# Substitutions in a minibinder against a bacterial DUF1919 domain-containing protein

Target, a bacterial DUF1919 domain-containing protein (possibly a single domain of it): MTMRIKFLRNIEKKVKGIINRLFINKTEFSIISNNCWGTFIYKKYGLNYQSPFVNLFVFAPDYIELLENFSMKILRNISFIEHKDSRHKEELISLGIYESDYPIGVLEDKYELHFLHYSTQKDAKEKWLKRINRINTKKLIFKFSAD

Starting minibinder, 72 residues: MKLVEFKVGDKVELPKYLQELSKAKYAVIKEIEYQEDGSPLYYVYAKKGNTTLYLEDPTDEQLNRIVKKVKQ

Structure prediction before any mutation:
């Protein structure tokens, strides 16, 4: 069994468990996640994105600090940097994406948003700000990953 | 390394920012999934009126940073 097949099966198992426990009534839930896990759930069940945390990743240290200071106000203060200015530069090199040309956003000059599946800063910013308005603060899921 | 061990049914106090978002001061450990190496992943749930909040899959280290176990 390949590593890729095992990874996809694990995600599907988690998604089924969550849907069976929490979201059978197909509610407007918002997933805050440090990877594409929320994107996969929204796509699998044909749901509109109810979160700005889609098609991107956040390094675990940044994610935890963001949660410790989480507010809707912080989410709106986004700027962009180049890969060479990332505080996670060595990790980007290790992952083989330092030379990739995806946008890197920064919240509050601290928390890096790696818009891996976006082409331009303009598109990333527009979708980020638009999707913030879709967050349903009455039904929040914070997904954690060890990364 | 004095990590508090959580059990299903435990009441925990949420940090200030999650209290503001959820409108709840406390949450409950609803489920624990054990990974292949025996380490736990937690499912934590809080509800207040029409507002619900879930923490999905924090590790014991992550959950210990985020919540405090409520004493009896």
């Amino acid at each position: 069994m390949t590593m890729r097949i095992k990874f996809l099966r694990n995600i599907e198992k988690k998604v089924k468990g969550i849907i069976n426990r929490l979201f059978i009534n197909k509610t407007e839930f918002s997933i805050i996640s440090n990877n594409c896990w929320g994107t996969f759930i929204y796509k699998k069940y044909g749901l509109n994105y109810q979160s700005p945390f889609v098609n991107l990743f956040v390094f675990a240290p940044d994610y935890i600090e963001l949660l410790e200071n989480f507010s809707m106000k912080i989410l709106r203060n986004i700027s962009f940097i180049e890969h060479k200015d990332s505080r996670h530069k060595e990790e980007l090199i290790s992952l083989g994406i330092y030379e990739s040309d995806y946008p890197i956003g920064v919240l509050e000059d601290k928390y890096e948003l790696h818009f891996l599946h976006y082409s331009t800063q303009k598109d990333a910013k527009e979708k980020w700000l638009k999707r913030i308005n879709r967050i349903n603060t009455k039904k929040l899921i914070f997904k954690f990953s060890a990364d | 390394m004095k990590l508090v061990e959580f059990k299903v049914g435990d009441k925990v106090e949420l940090p200030k920012y999650l209290q503001e978002l959820s409108k709840a001061k406390y949450a409950v450990i609803k489920e624990i999934e054990y990974q292949e190496d025996g380490s736990p992943l937690y499912y934590v749930y809080a509800k207040k009126g029409n507002t619900t909040l879930y923490l999905e899959d924090p590790t014991d280290e992550q959950l210990n940073r985020i919540v405090k176990k409520v004493k009896q």

In the starting model, the binder's fourth strand paired through backbone hydrogen bonds with the target segment from Lys138 to Phe144. Binder helix 1 lay against target Glu68, Phe70, Leu140 and Phe142, and helix 2 against Ile64, Glu68 and Phe144. Acidic binder residues formed salt bridges with target Lys14, Arg21 and Lys143.

All structures and binding outcomes here were computed, and none was measured in an experiment. Each variant was made from the working design, the best one up to that point, and compared with it.

## 1. L53Y

L53Y reduced predicted binding. Binder Leu53, on strand 4, had rested against target Phe142. The variant could not be placed reliably, so it was only an inference that a larger, more polar tyrosine fitted this hydrophobic contact poorly.

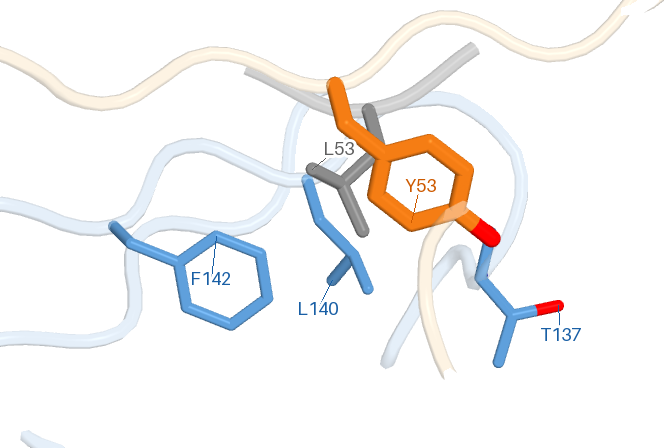
L53Y, with the old side chain in gray, the new one in orange, and target Thr137, Leu140 and Phe142 in blue. Here and below, any dashes link polar atoms that lie close in one sampled model; the discussion ignores those that don't recur across predictions.

## 2. Q62N/I66Y

Computed binding went down with Q62N/I66Y. Both original helix 2 residues had touched target Phe144, and the variant had no dependable pose. Shortening one side chain or enlarging the other may have spoiled the fit around that ring, but the effects could not be separated.

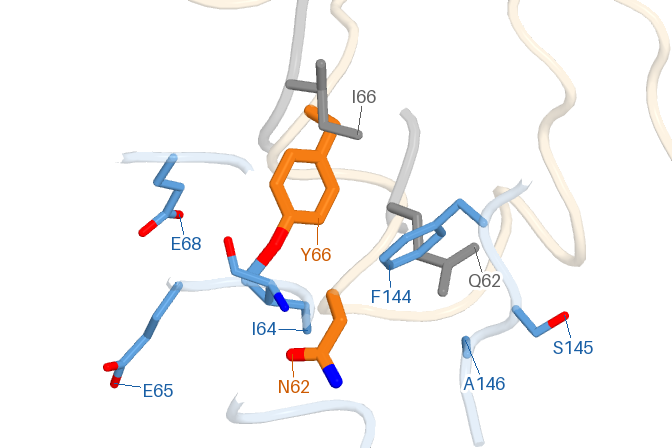
Q62N/I66Y with target residues including Ile64, Glu68 and Phe144.

## 3. E36Q

E36Q was predicted to be neutral and was not kept. Binder Glu36, in a loop, had only grazed target Lys6, and glutamine made no lasting contact. The charge there seemed to contribute little.

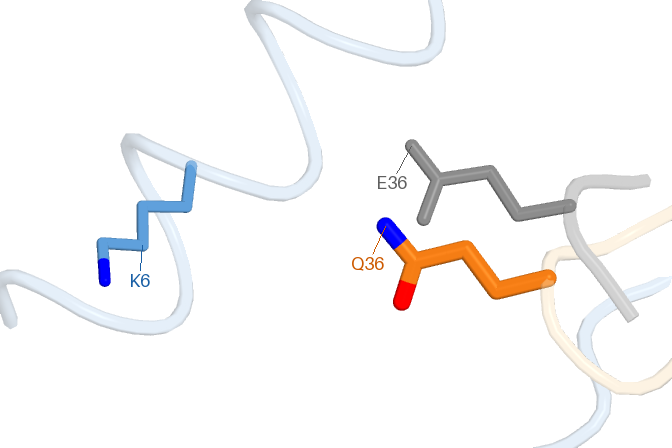
E36Q with target Lys6.

## 4. E33P

Predicted binding was essentially unchanged by E33P, which was set aside. Proline on binder strand 2 removed the salt bridge to target Lys14, and binder Tyr54 also lost contact with target Leu22. Both interactions appeared dispensable.

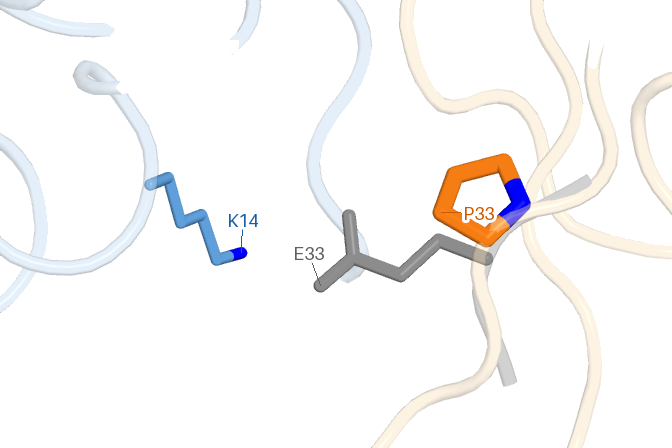
E33P with target Lys14.

## 5. E31D

E31D scored about level with the working design and was not adopted. On binder strand 2, the shorter aspartate preserved both the negative charge and the salt bridge to target Arg21.

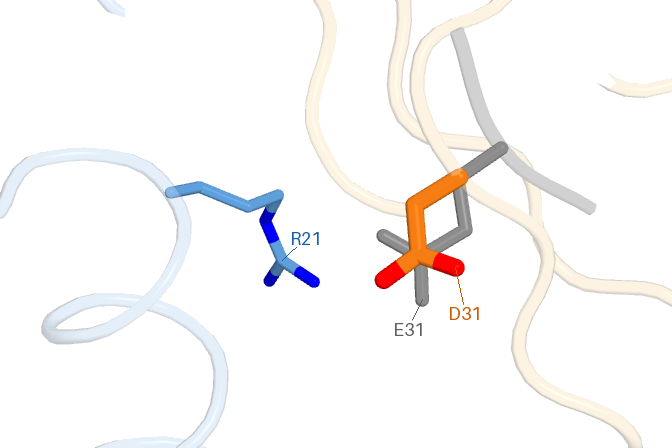
E31D with target Arg21.

## 6. R65Y

R65Y was inferior by the score. Binder Arg65, on helix 2, had lain against target Ile64 while forming a salt bridge with Glu68. Tyrosine lacks arginine's charge and flexible reach, a plausible cause, although no trustworthy pose was available to support it.

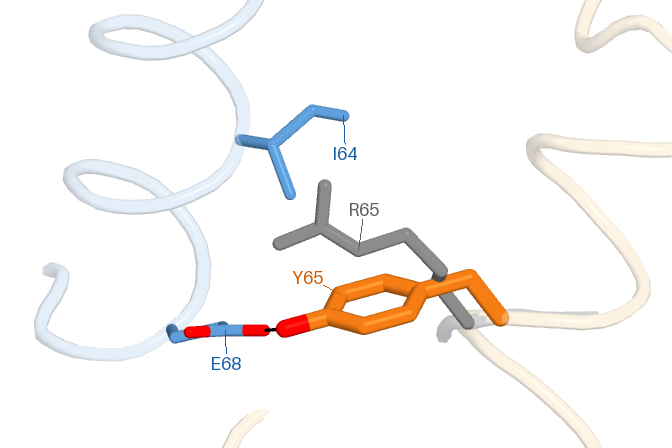
R65Y with target Ile64 and Glu68.

## 7. Y43W

Y43W was predicted to be deleterious. Binder Tyr43, on strand 3, had contacted target Leu22. The larger indole may have been hard to accommodate, but the variant's placement was too uncertain to tell.

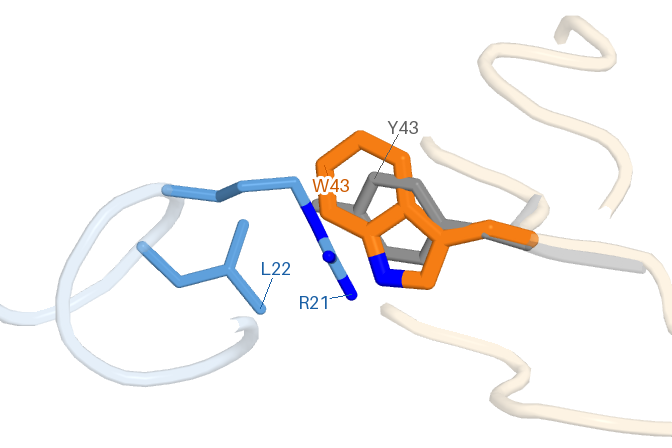
Y43W laid onto the earlier design's pose, with target Arg21 and Leu22.

## 8. E31S

E31S left computed binding about where it was and was not retained. Serine gave up the salt bridge to target Arg21, while binder Tyr17 gained contact with target Phe70. Together with E31D, this suggested that position 31 needed neither glutamate's length nor its charge.

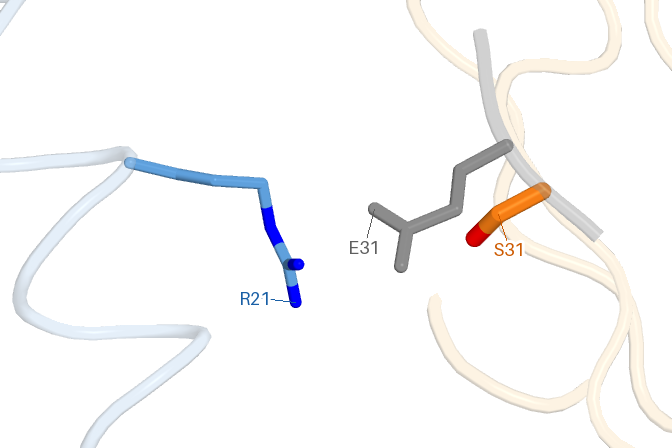
E31S with target Arg21.

## 9. E56D

E56D scored below the working design, which was still the starting sequence. Binder Glu56, on strand 4, had contacted target Ile18 and Lys143, formed a salt bridge with Arg21, and paired with the backbone of Phe142 and Phe144. The variant gave no reliable pose. Since the charge was conserved, aspartate's shorter reach or lower strand propensity was a likelier cause.

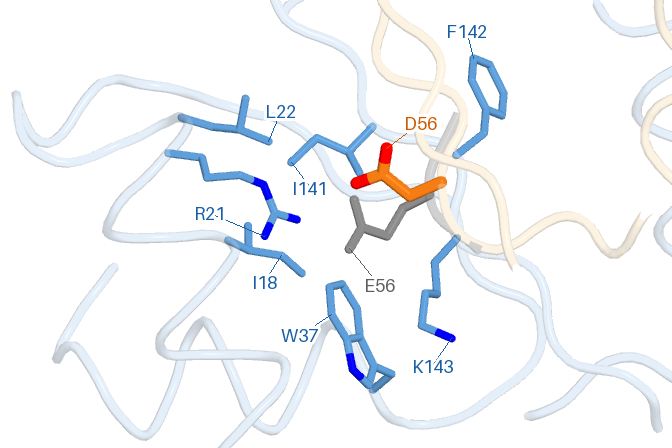
E56D laid onto the earlier design's pose, with target residues including Ile18, Arg21 and Lys143.

## 10. T52D/E56Y

T52D/E56Y improved predicted binding and became the working design. Both strand 4 positions kept their backbone hydrogen bonds, and binder Asp52 added a salt bridge to target Lys139. Binder Tyr56 maintained contact with target Ile18 and Lys143, replacing the Arg21 salt bridge with a hydrogen bond. Elsewhere, binder Tyr17 gained contact with target Phe70 and a hydrogen bond to the Leu67 backbone.

Neither substitution could be credited alone. Position 56 evidently did not require an acid in this setting, and side-chain reach may have mattered more.

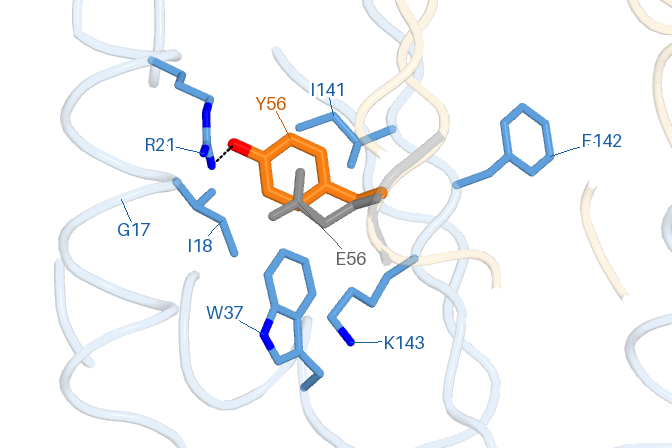
E56Y with target residues including Ile18, Arg21, Trp37 and Lys143.

## 11. Y17M/Y56A

Computed binding went down sharply with Y17M/Y56A. Binder Tyr17, on helix 1, had touched target Leu67, Glu68 and Phe70, while binder Tyr56 had engaged target Ile18, Arg21 and Lys143. The substitutions removed both rings and their hydrogen-bonding hydroxyls, leaving only a methyl group at position 56. No credible pose emerged, and this variant alone could not assign the loss to either change.

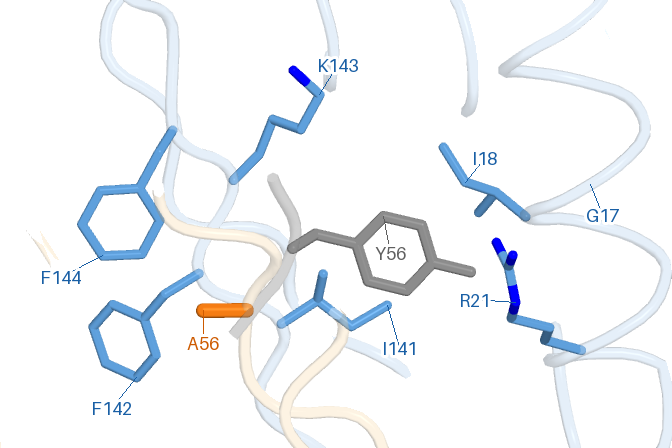
Y56A laid onto the earlier design's pose, with target residues including Ile18, Arg21 and Lys143.

## 12. N50D

N50D was superior by the score and was carried forward with T52D/E56Y. Binder Asn50, in the loop before strand 4, had only brushed target Lys138, whereas aspartate lay against Lys139. An acid plausibly suited these neighboring lysines, although it formed no salt bridge in the model.

The binder also shifted. Its Tyr17 left target Leu67 and Glu68 for Ser71 and Phe142, and its Leu41 reached target Ile18, so the gain may not have been purely local.

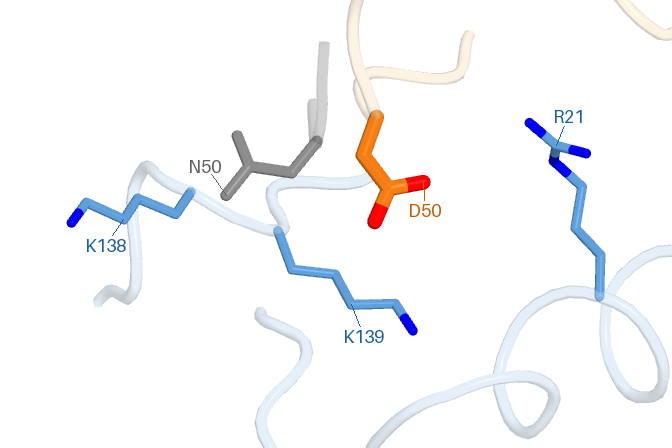
N50D, with the old binder laid onto the new pose beside target Arg21, Lys138 and Lys139.

## 13. Y17M

Y17M greatly improved predicted binding and joined the working design. Tyrosine had contacted target Phe70, Ser71 and Phe142. Methionine kept both phenylalanine contacts and reached Ile32, Phe53, Leu66 and Leu67, suggesting that a flexible, nonpolar chain entered this hydrophobic pocket more readily than a rigid phenol.

Binder Met17 and Lys16 both formed backbone hydrogen bonds with target Leu67, and Lys16 also met target Asn69 and Phe70. These gains apparently outweighed contacts lost with target Leu140 and Ile18. The result pointed to Y56A as the likely liability in variant 11, though that variant had also lacked N50D.

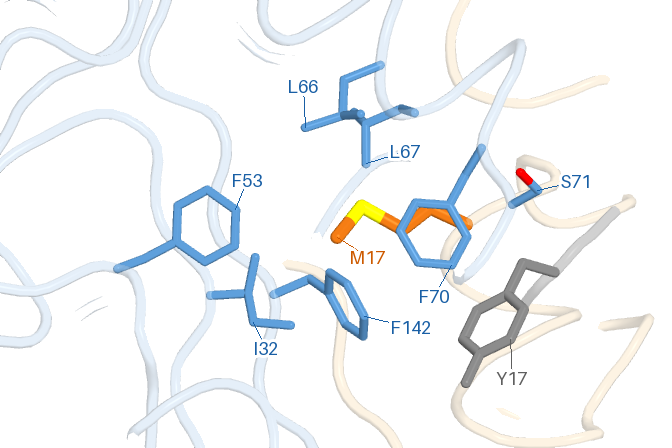
Y17M with target Ile32, Phe53, Leu66, Leu67, Phe70, Ser71 and Phe142.

## 14. T51L

T51L was neutral by the score, so threonine stayed. On binder strand 4, Thr51 had touched target Leu140 and Phe142, while leucine touched only Phe142. Binder Arg65 also lost its packing against target Glu68. Added hydrophobic bulk brought no apparent advantage here.

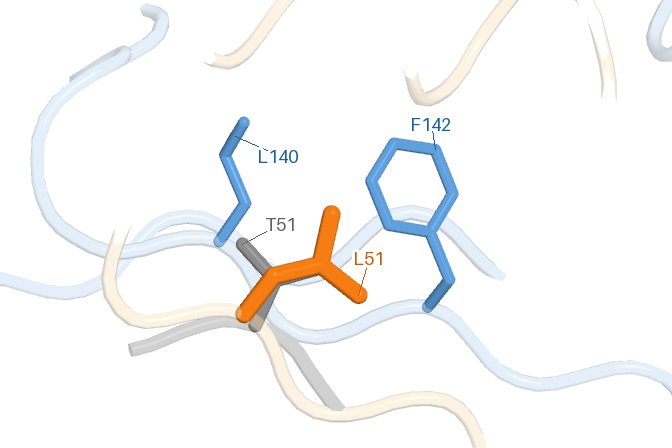
T51L with target Leu140 and Phe142.

## 15. P15L/R65S

P15L/R65S scored far below the working design. Binder Pro15, just before helix 1, had rested on target Leu67, but leucine met Glu68 instead. Binder Ser65 lost the salt bridge to target Glu68 and scarcely reached it or Ile64. The pose shifted, and binder Lys16 lost its contacts with target Leu67, Asn69 and Phe70.

Losing arginine may have been costly, as with R65Y, and proline's rigidity may have positioned the helix. Their shares remained unresolved.

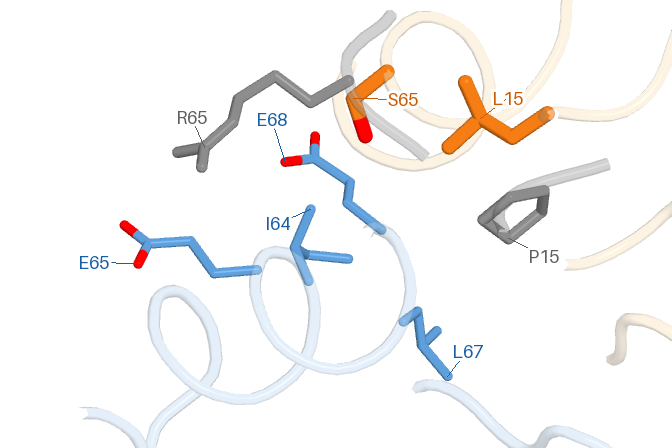
P15L/R65S with target Ile64, Glu65, Leu67 and Glu68.

## 16. L21N

Predicted binding was greatly reduced by L21N. Binder Leu21, on helix 1, had contacted target Phe70 and Phe142, whereas asparagine met Leu140. Binder Met17 lost target Ile32, Phe53 and Leu66 and picked up Met72. The polar amide probably suited the aromatic surface poorly and loosened the neighboring methionine's fit.

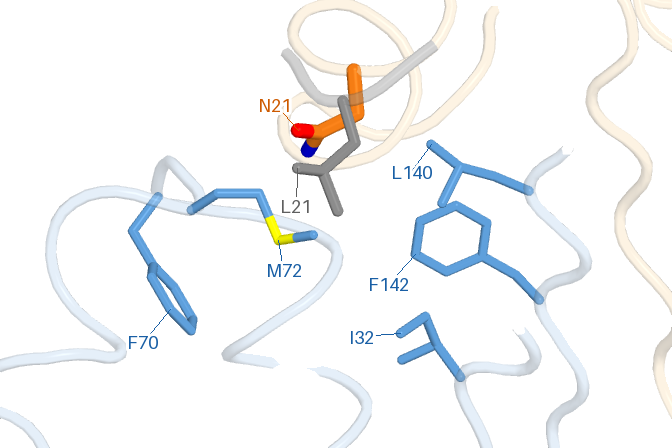
L21N with target Ile32, Phe70, Met72, Leu140 and Phe142.

## 17. L53N

L53N was predicted to be strongly deleterious. Binder Leu53 had sat against target Phe142, but asparagine only skimmed that ring and Leu140. Binder Met17 and Thr51 also lost target Phe142, and Met17 lost target Ile32. Together with L53Y, this suggested that the position needed a moderately sized, nonpolar side chain.

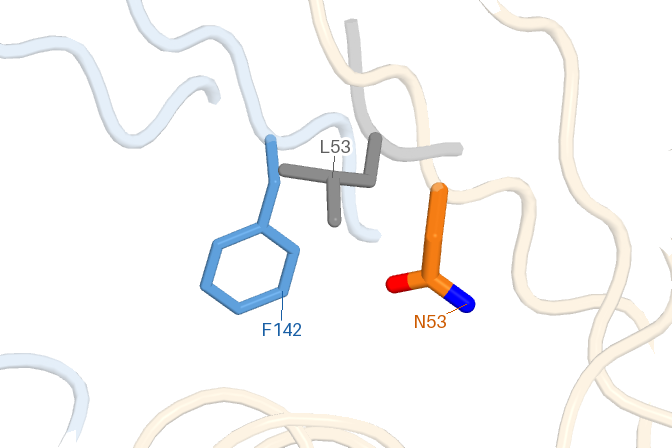
L53N with target Phe142.

## The final design

The best design was variant 13, Y17M/N50D/T52D/E56Y, whose predicted binding was far above that of the start.

Final sequence: MKLVEFKVGDKVELPKMLQELSKAKYAVIKEIEYQEDGSPLYYVYAKKGDTDLYLYDPTDEQLNRIVKKVKQ

Its interface was predicted with confidence, and the strand pairing had moved two residues along the target from the starting model. Binder Asp52 now paired with target Leu140 and Phe142, Tyr54 with Phe142 and Phe144, and Tyr56 with Phe144 and Ala146. The Asp52 salt bridge and Tyr56 side-chain hydrogen bond of variant 10 were no longer seen.

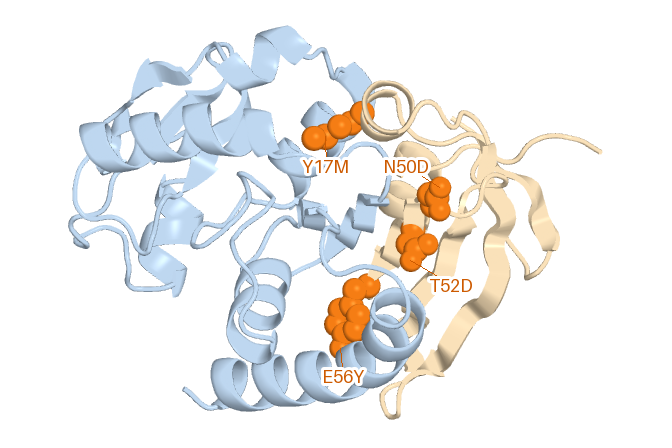
The final complex, with the target in pale blue, the binder in pale orange and side chains that differ from the start as orange spheres.

## What the predictions favored

The predictions favored a binder strand paired with target Leu140 to Ala146, supported by hydrophobic packing around target Phe70, Phe142 and Phe144. On the binder, this meant flexible, nonpolar Met17 in the pocket and leucines at 21 and 53. Asp50 was preferred near target Lys139, and Asp52 with a large Tyr56 was favored as a pair. Pro15 and the helix 2 residues Gln62, Arg65 and Ile66 were best retained, with arginine supplying a positive charge for target Glu68, though of these only Arg65 was changed alone.

Binder positions 31, 33, 36 and 51 tolerated the substitutions tried. The predictions disfavored polar asparagine at 21 or 53, new or larger aromatic rings at 43, 53 or 65, and short side chains at 56.